# Mutating a minibinder against a Haloplanus DUF7344 protein

The target is a DUF7344 domain-containing protein from Haloplanus, possibly just one domain of it.

Target sequence: MTQKSSGVRDASLSELFEILSHEYRRQILWGLAHPDACADATIRTARFTEFDGEPDVLQLALSHNHFPKLDDHGLVDWDPEAETLTRGPRFGEIEPFLTLMNDNRDEIPQNWP

Starting minibinder, 94 residues: SDEEIISFYVDAAIKGKIGIKDLLELAKKSPDISNIIVVSLEEKAKEKYKKNKVSERDKEIINALLEMLKKAKNEPYEKKEAKLYLAILQLRQI

Co-folded model of the target and the binder:
């Protein structure tokens, strides 16, 4: 048994809720969860440069805040040199919350994902 | 009072008797209503924490919700909307 158990850990629910509170992070995580994005496929970071916002500000926010934050929590594996994202080892911990929010998305006015 | 009326609507949203969207539209219109909703959600979370049948996992979720709501108090509506939505959904599950 050299790998992880059936779940990484249940620690840091406050971290997961903080992660889920930002629209860019939800859009990144949902993109990785979506079936056509494939669970294990590598996604180019450029996919997320089309969020609403100024391009220069968006790139700084992604590269200095959102990608590092998701990577630091093990939710996403970010390779800044390859400019790629994949699911991190703790992705399964946040996925049920993403699904719950998506399943009720008609109850939130304007920001799902 | 406004607090009592909003607390009634928050409770109804948690019970699924009204939509979350209706409550969020009220919060969007007024920072005062938005803050009353946050306080009411904190109170509902604390009420659920005290129930005898609350699992340890549910206590962890409630504590995380309370931390999230504490941060939401001083945020503009646009930043707190997702926090209010998530809190109501989680309180529905508990």
């Amino acid at each position: 048994m050299t790998q992880k158990s059936s779940g990484v850990r249940d620690a840091s629910l406050s971290e997961l809720f903080e992660i889920l509170s930002h629209e860019y992070r939800r859009q990144i995580l949902w993109g990785l969860a979506h079936p056509d994005a494939c669970a294990d496929a590598t996604i180019r970071t450029a996919r997320f440069t089309e969020f609403d916002g100024e391009p220069d500000v968006l790139q700084l926010a992604l590269s200095h805040n959102h990608f590092p934050k998701l990577d630091d929590h093990g939710l996403v594996d970010w390779d800044p040199e390859a400019e790629t994202l994949t699911r991190g080892p703790r992705f399964g911990e946040i996925e049920p919350f993403l699904t719950l929010m998506n399943d009720n998305r008609d109850e939130i006015p304007q920001n799902w994902p | 009072s406004d607090e009592e009326i909003i607390s009634f609507y928050v409770d109804a949203a948690i019970k699924g008797k009204i939509g979350i969207k209706d409550l969020l539209e009220l919060a969007k219109k007024s920072p005062d209503i938005s803050n009353i909703i946050v306080v009411s959600l904190e109170e509902k979370a604390k009420e659920k924490y005290k129930k005898n049948k609350v699992s340890e996992r549910d206590k962890e979720i409630i504590n995380a919700l309370l931390e999230m709501l504490k941060k939401a108090k001083n945020e503009p509506y646009e930043k707190k909307e997702a926090k209010l939505y998530l809190a109501i959904l989680q309180l529905r599950q508990i």

All structures here are modelled, and the effects on binding are computed estimates that no experiment has tested.

The starting design sits against the target with three helices. Binder helix 4 lays Ile61, Ala64, Leu65 and Met68 against target Phe17. Helix 5 runs from target Ser21 across a hydrophobic patch that includes Leu20, Phe97, Leu100 and Met101. Helix 2 meets the target's Glu107 and Pro109.

Each mutant is made from the working design, the best so far, and compared with it.

## p.Lys83Phe

Does p.Lys83Phe improve binding to the target? No, it is predicted to be a regression. In binder helix 5, Lys83 rests against target Ser21, whereas the phenylalanine leans on target Phe17. Binder Met68 also gains contacts with target Ser14 and Glu18. Even so, an aromatic ring seems less suited to this polar margin than a flexible, charged chain.

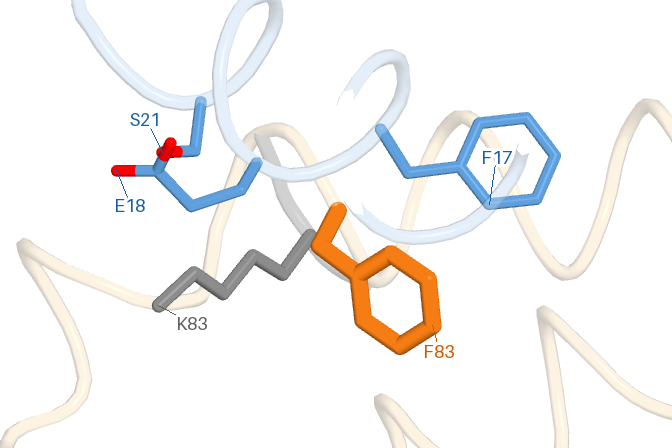
Binder p.Lys83Phe near target Phe17, Glu18 and Ser21, with the old side chain gray, the new one orange and target residues blue. Here and below, any dashes link polar atoms that lie close in one sampled model; the text goes by what most predictions agree on, which may be fewer bonds.

## p.Leu65Tyr

What's the verdict on p.Leu65Tyr? Very unfavourable, with much weaker binding predicted. Leu65, in binder helix 4, lies against target Phe17, and with tyrosine the complex has no reliable modelled arrangement. The larger ring and its hydroxyl may not fit a hydrophobic space that suits leucine.

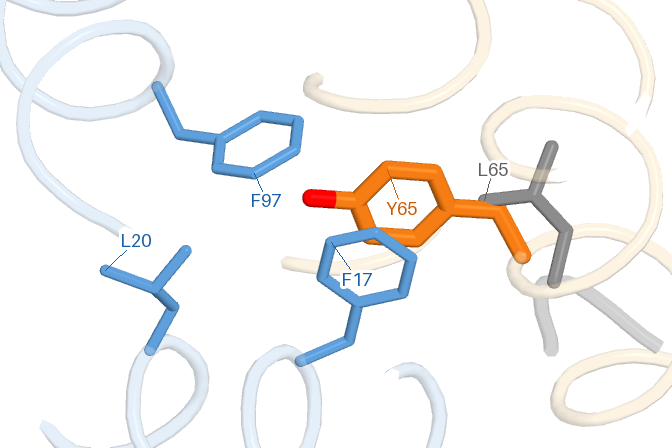
Binder p.Leu65Tyr with target Phe17, Leu20 and Phe97.

## p.Leu65Ile

If you tried p.Leu65Ile, what would you anticipate? A steep decline in predicted binding. Leucine's contact with target Phe17 again gives way to an uncertain placement. Isoleucine is the same size and also hydrophobic, but it branches closer to the backbone. Together with the tyrosine result, this suggests that the position needs a particular shape.

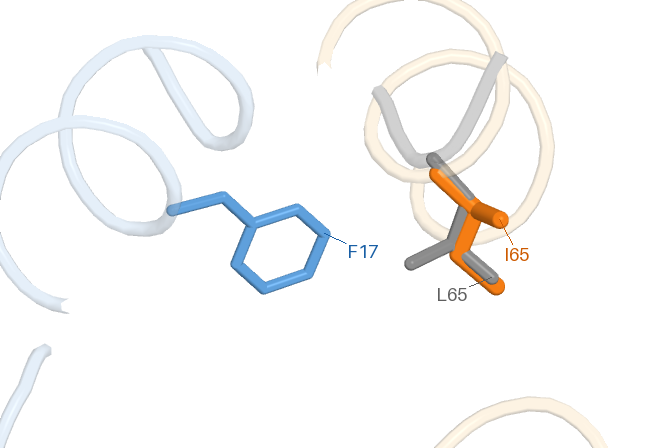
Binder p.Leu65Ile laid onto the earlier design's pose, beside target Phe17.

## p.Lys79Ser

Is p.Lys79Ser an improvement? Yes, predicted binding improves. Neither lysine nor serine at this position in binder helix 5 touches the target consistently, so direct contacts do not explain the gain. An indirect effect on how the helix sits is possible. Ser79 joins the working design.

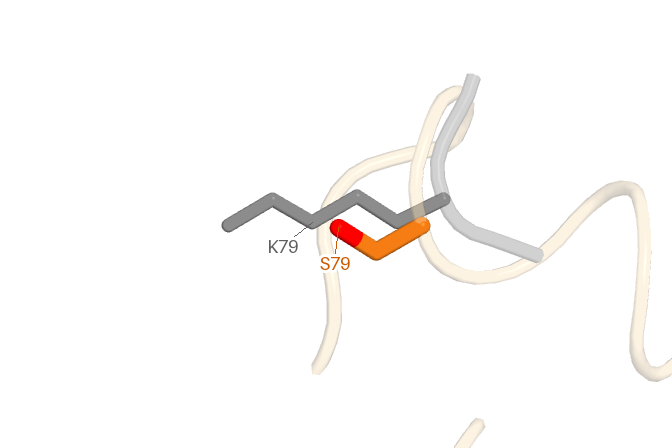
Binder p.Lys79Ser, with no target residue close enough to draw.

## p.Ala82Gly

How does p.Ala82Gly fare? Poorly, with a large loss in predicted binding. Ala82 sets its methyl group against target Ser21, while the glycine mutant cannot be placed with confidence. Glycine removes that methyl and generally destabilizes helices, so it may both leave a gap and loosen binder helix 5.

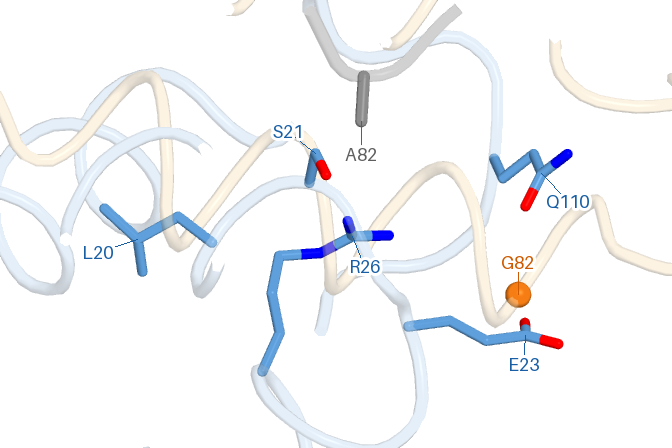
Binder p.Ala82Gly laid onto the earlier design's pose, with target Leu20, Ser21, Glu23, Arg26 and Gln110.

## p.Leu86Asn

What would you expect from p.Leu86Asn? A sharp decline in modelled binding. From binder helix 5, Leu86 nestles against target Leu20 and Met101. Asparagine only grazes these two and Phe17. The likely cost is twofold: hydrophobic packing is lost, and a polar amide sits among side chains that offer it poor hydrogen-bonding partners.

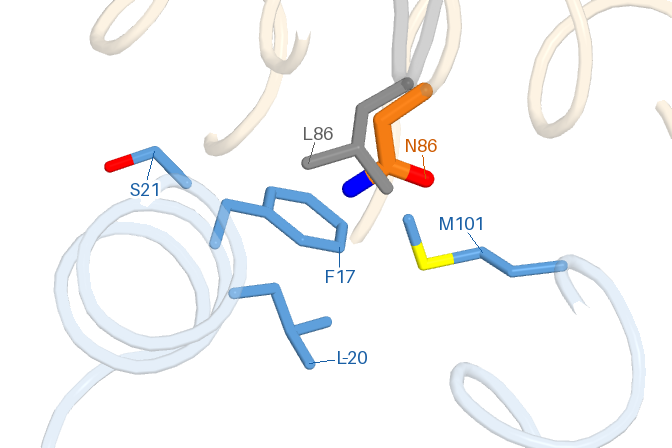
Binder p.Leu86Asn among target Phe17, Leu20, Ser21 and Met101.

## p.Met68Gln

Does p.Met68Gln bring an improvement? No; predicted binding is neither better nor worse. Like methionine, the glutamine in binder helix 4 touches target Phe17. It also reaches Glu18 and forms hydrogen bonds to target Ser14, including its backbone, while binder Lys83 loses contact with target Ser21. New hydrogen bonds may bring little gain because they replace bonds to water. Met68 stays.

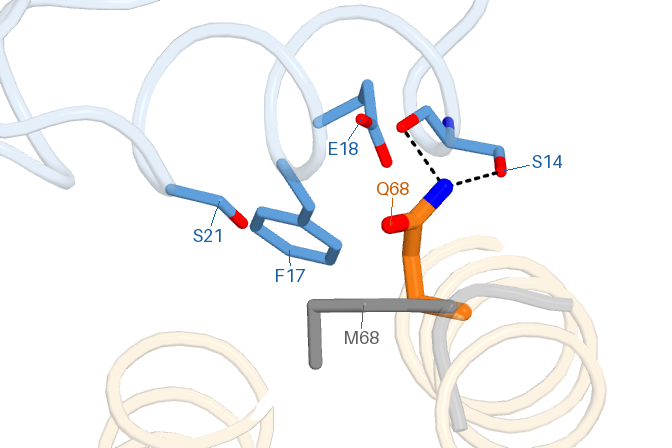
Binder p.Met68Gln with target Ser14, Phe17, Glu18 and Ser21.

## p.Arg57Ala

What's the verdict on p.Arg57Ala? Unfavourable, with weaker binding predicted. In the working design, Arg57 of binder helix 4 just brushes target Leu13 and Phe97, and alanine makes no lasting contact. The long arginine may shelter the edge of the hydrophobic patch, though such light contact is only a partial explanation.

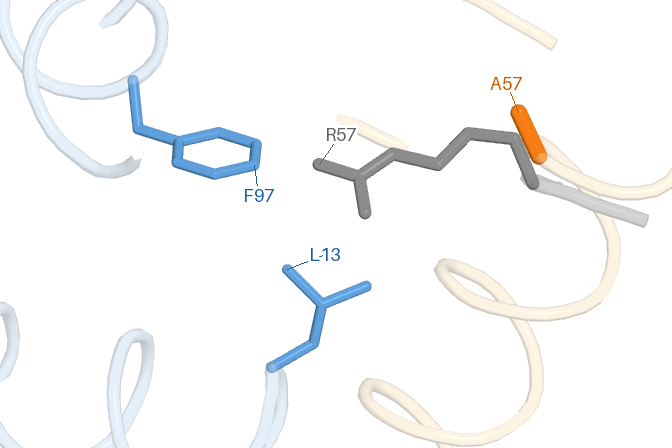
Binder p.Arg57Ala near target Leu13 and Phe97.

## p.Lys83Phe with Ser79 in place

If you tried p.Lys83Phe on this working design, what would you anticipate? A large decline in predicted binding. Here Lys83 forms a salt bridge with target Glu18 as well as touching Ser21. Phenylalanine gives up both to lie against target Phe17. Binder Met68 gains contact with Glu18, but binder Ile61 and Gln90 lose theirs with Phe17. The ring appears to disturb its neighbours' packing besides removing a charge pair.

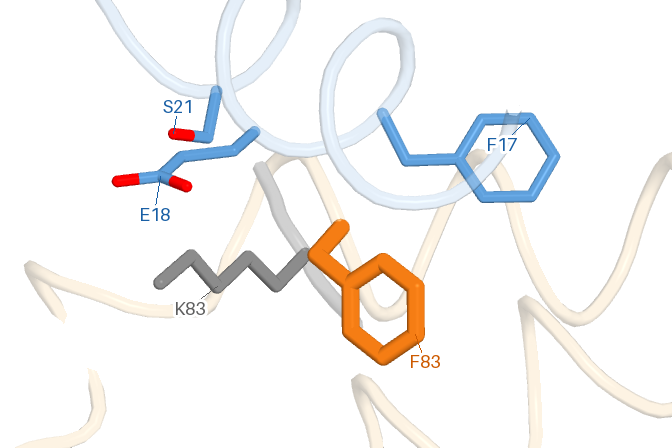
Binder p.Lys83Phe beside target Phe17, Glu18 and Ser21.

## p.Gln90Leu

Does p.Gln90Leu represent an improvement? No; modelled binding is about the same. Both side chains reach from binder helix 5 to target Phe17 and Phe97. Leucine might seem the natural partner for two aromatic rings, but binder Leu65 loses its own contact with Phe17, which may offset any benefit. Gln90 stays.

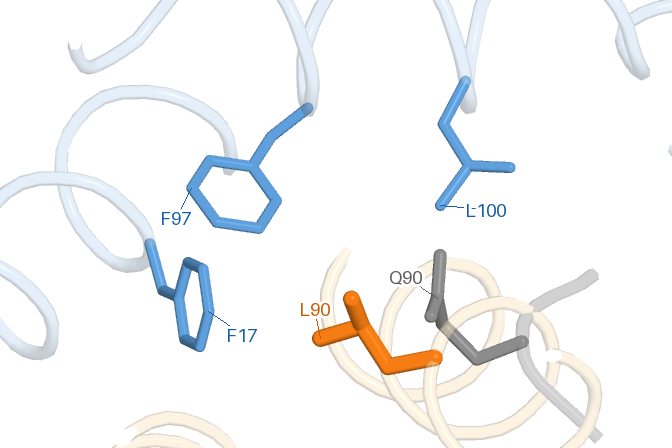
Binder p.Gln90Leu with target Phe17, Phe97 and Leu100.

## p.Gly19Ser

What's the verdict on p.Gly19Ser? Favourable: predicted binding improves. This residue lies in the binder loop just before helix 2 and only skims target Glu107, whether it is glycine or serine. Elsewhere, binder Glu81 loses a contact with target Gln110. These contacts do not account for the gain, but serine may steady the loop leading into Ile20 and Lys21, which hydrogen-bond to Glu107. Ser19 joins Ser79 in the working design.

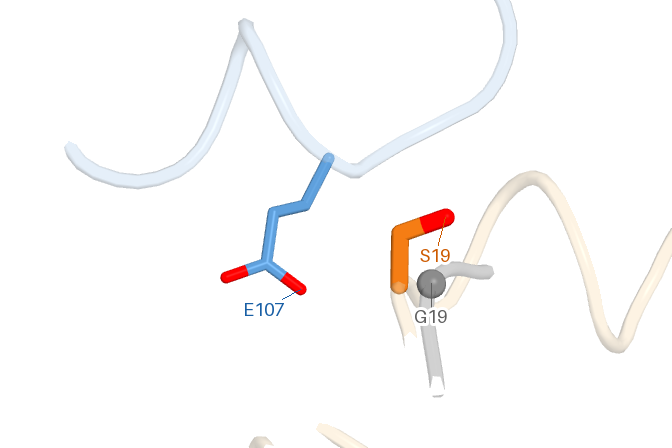
Binder p.Gly19Ser beside target Glu107.

## p.Gln93Trp

What outcome would you expect for p.Gln93Trp? A decline in predicted binding. At the end of binder helix 5, glutamine and tryptophan both rest on target Leu100. The much larger ring finds no new partner, so its bulk may be awkward or left exposed to water.

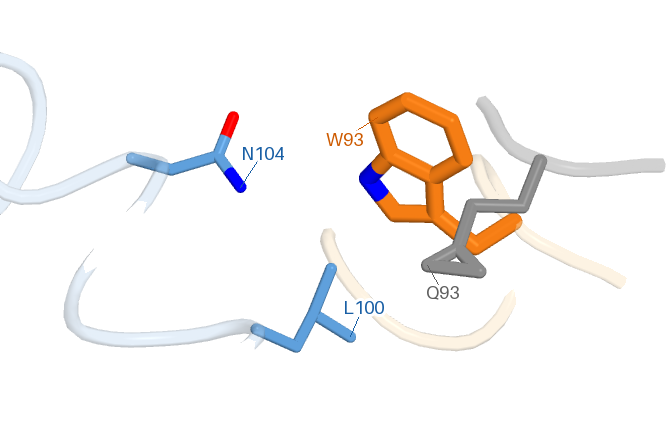
Binder p.Gln93Trp near target Leu100 and Asn104.

## p.Tyr9Ile

Is p.Tyr9Ile a change for the better? No, the prediction is a regression. Neither side chain at this position in binder helix 1 keeps contact with the target, so the interface offers no explanation. Tyrosine may help the binder's own helices pack together in a way that isoleucine cannot.

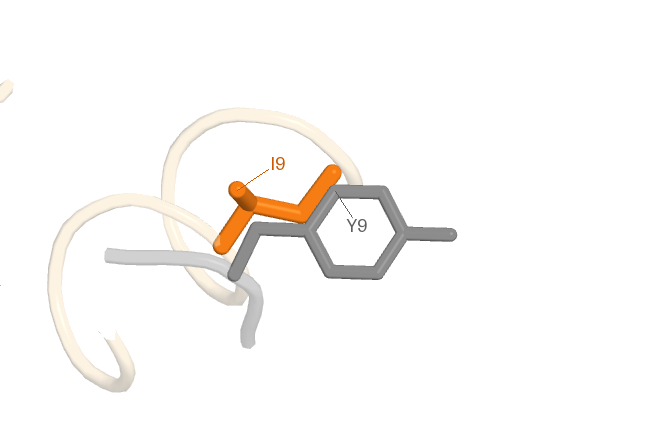
Binder p.Tyr9Ile, with no target residue near enough to show.

## p.Lys73Ala

How does p.Lys73Ala fare? It is neutral, with predicted binding essentially unchanged. The position lies in a binder loop and has no stable target contact before or after the mutation. Its length and charge seem to matter little, and the working design keeps Lys73.

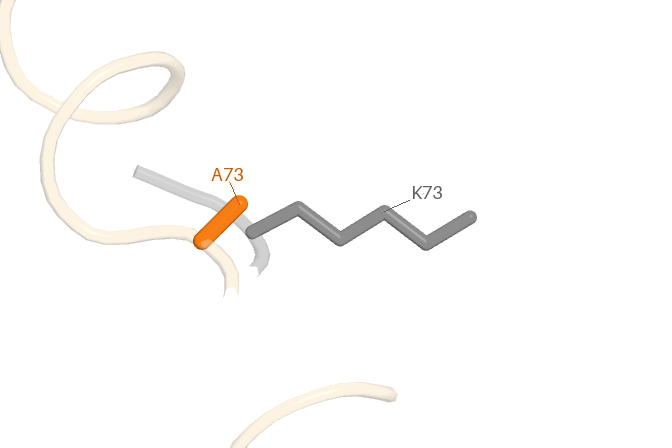
Binder p.Lys73Ala, with no target residue within drawing range.

## p.Lys83Phe with Ser19 and Ser79 in place

What would you anticipate from p.Lys83Phe alongside both serines? A steep decline in predicted binding. The salt bridge from Lys83 to target Glu18 disappears, and the ring makes only glancing contact with target Ser21. Binder Glu81 regains contact with target Gln110, without rescuing the result. Phenylalanine does worse in all three backgrounds, and most heavily in the two where it replaces a salt bridge, which suggests that lysine's charge contributes.

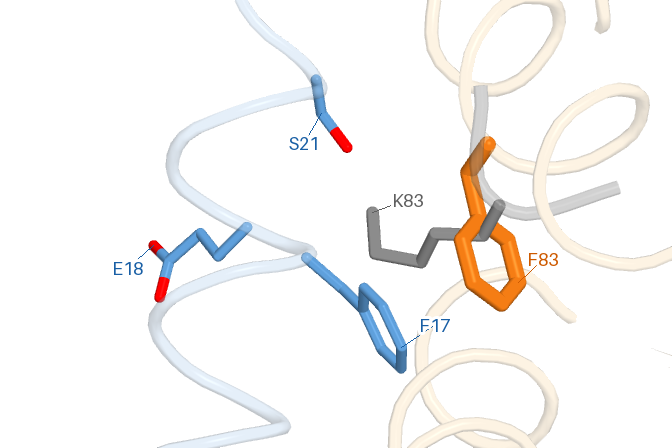
Binder p.Lys83Phe with target Phe17, Glu18 and Ser21.

## p.Lys21Tyr

Does p.Lys21Tyr improve binding? No, it is modelled as a regression. In binder helix 2, Lys21 touches target Glu107 and Pro109, and its backbone forms a hydrogen bond with that of Glu107. Tyrosine preserves the bond and the Glu107 contact but loses Pro109. A flexible, positive side chain probably suits this acidic stretch better than a rigid ring.

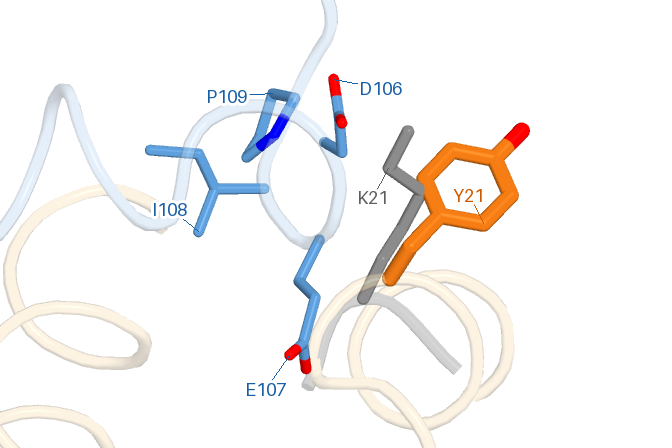
Binder p.Lys21Tyr beside target Asp106, Glu107, Ile108 and Pro109.

## p.Ile61Thr

What's the verdict on p.Ile61Thr? Neutral, with about the same binding predicted. Ile61, in binder helix 4, presses against target Leu13 and Phe17, which the smaller, more polar threonine scarcely reaches. Binder Lys83 also loses its salt bridge to target Glu18. The contacts do not explain why these losses cost so little, and they caution against crediting that bridge alone for lysine's advantage. Ile61 stays.

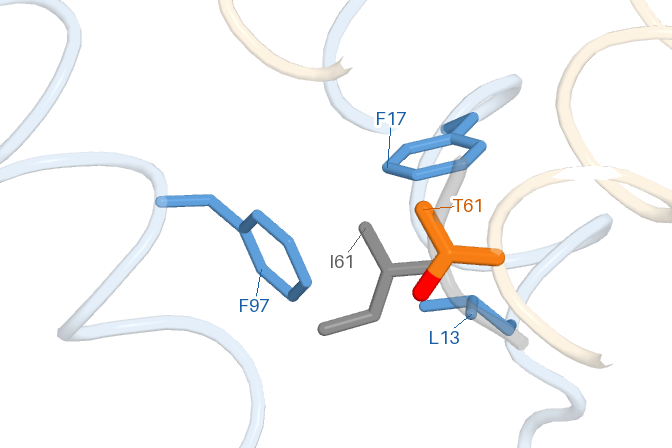
Binder p.Ile61Thr with target Leu13, Phe17 and Phe97.

## The resulting design

The best design overall carries p.Gly19Ser+p.Lys79Ser. It is predicted to bind far better than the starting design, and its interface is modelled with confidence.

Final sequence: SDEEIISFYVDAAIKGKISIKDLLELAKKSPDISNIIVVSLEEKAKEKYKKNKVSERDKEIINALLEMLKKAKNEPYESKEAKLYLAILQLRQI

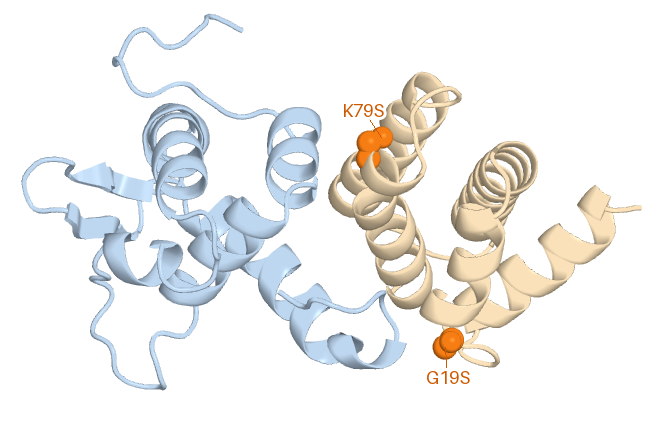
The whole final complex, with the target pale blue, the binder pale orange and the side chains that differ from the start as orange spheres.

## What does this target want from a binder?

The predictions favor closely fitted hydrophobic side chains at the centre: binder Leu65 against target Phe17, Leu86 against target Leu20 and Met101, and the small Ala82 against target Ser21. Binder Ala64, Tyr85 and Leu89 extend this packing, though no mutant probes them.

Around the edge, the models favor long, polar side chains: binder Lys83 by target Glu18, Lys21 by Glu107 and Pro109, Gln93 by Leu100, and Arg57 near Leu13. Target Glu107 also takes backbone hydrogen bonds from binder Ile20 and Lys21 and a salt bridge from binder Arg92. Binder positions 61, 68 and 90 tolerate threonine, glutamine and leucine respectively, without predicted gain.

The predictions argue against tyrosine or isoleucine at binder position 65, glycine at 82, asparagine at 86, alanine at 57, and the aromatic rings tried at 21, 83 and 93. They favor keeping binder Tyr9 and placing serine at 19 and 79, so residues that make little or no contact with this target deserve attention too.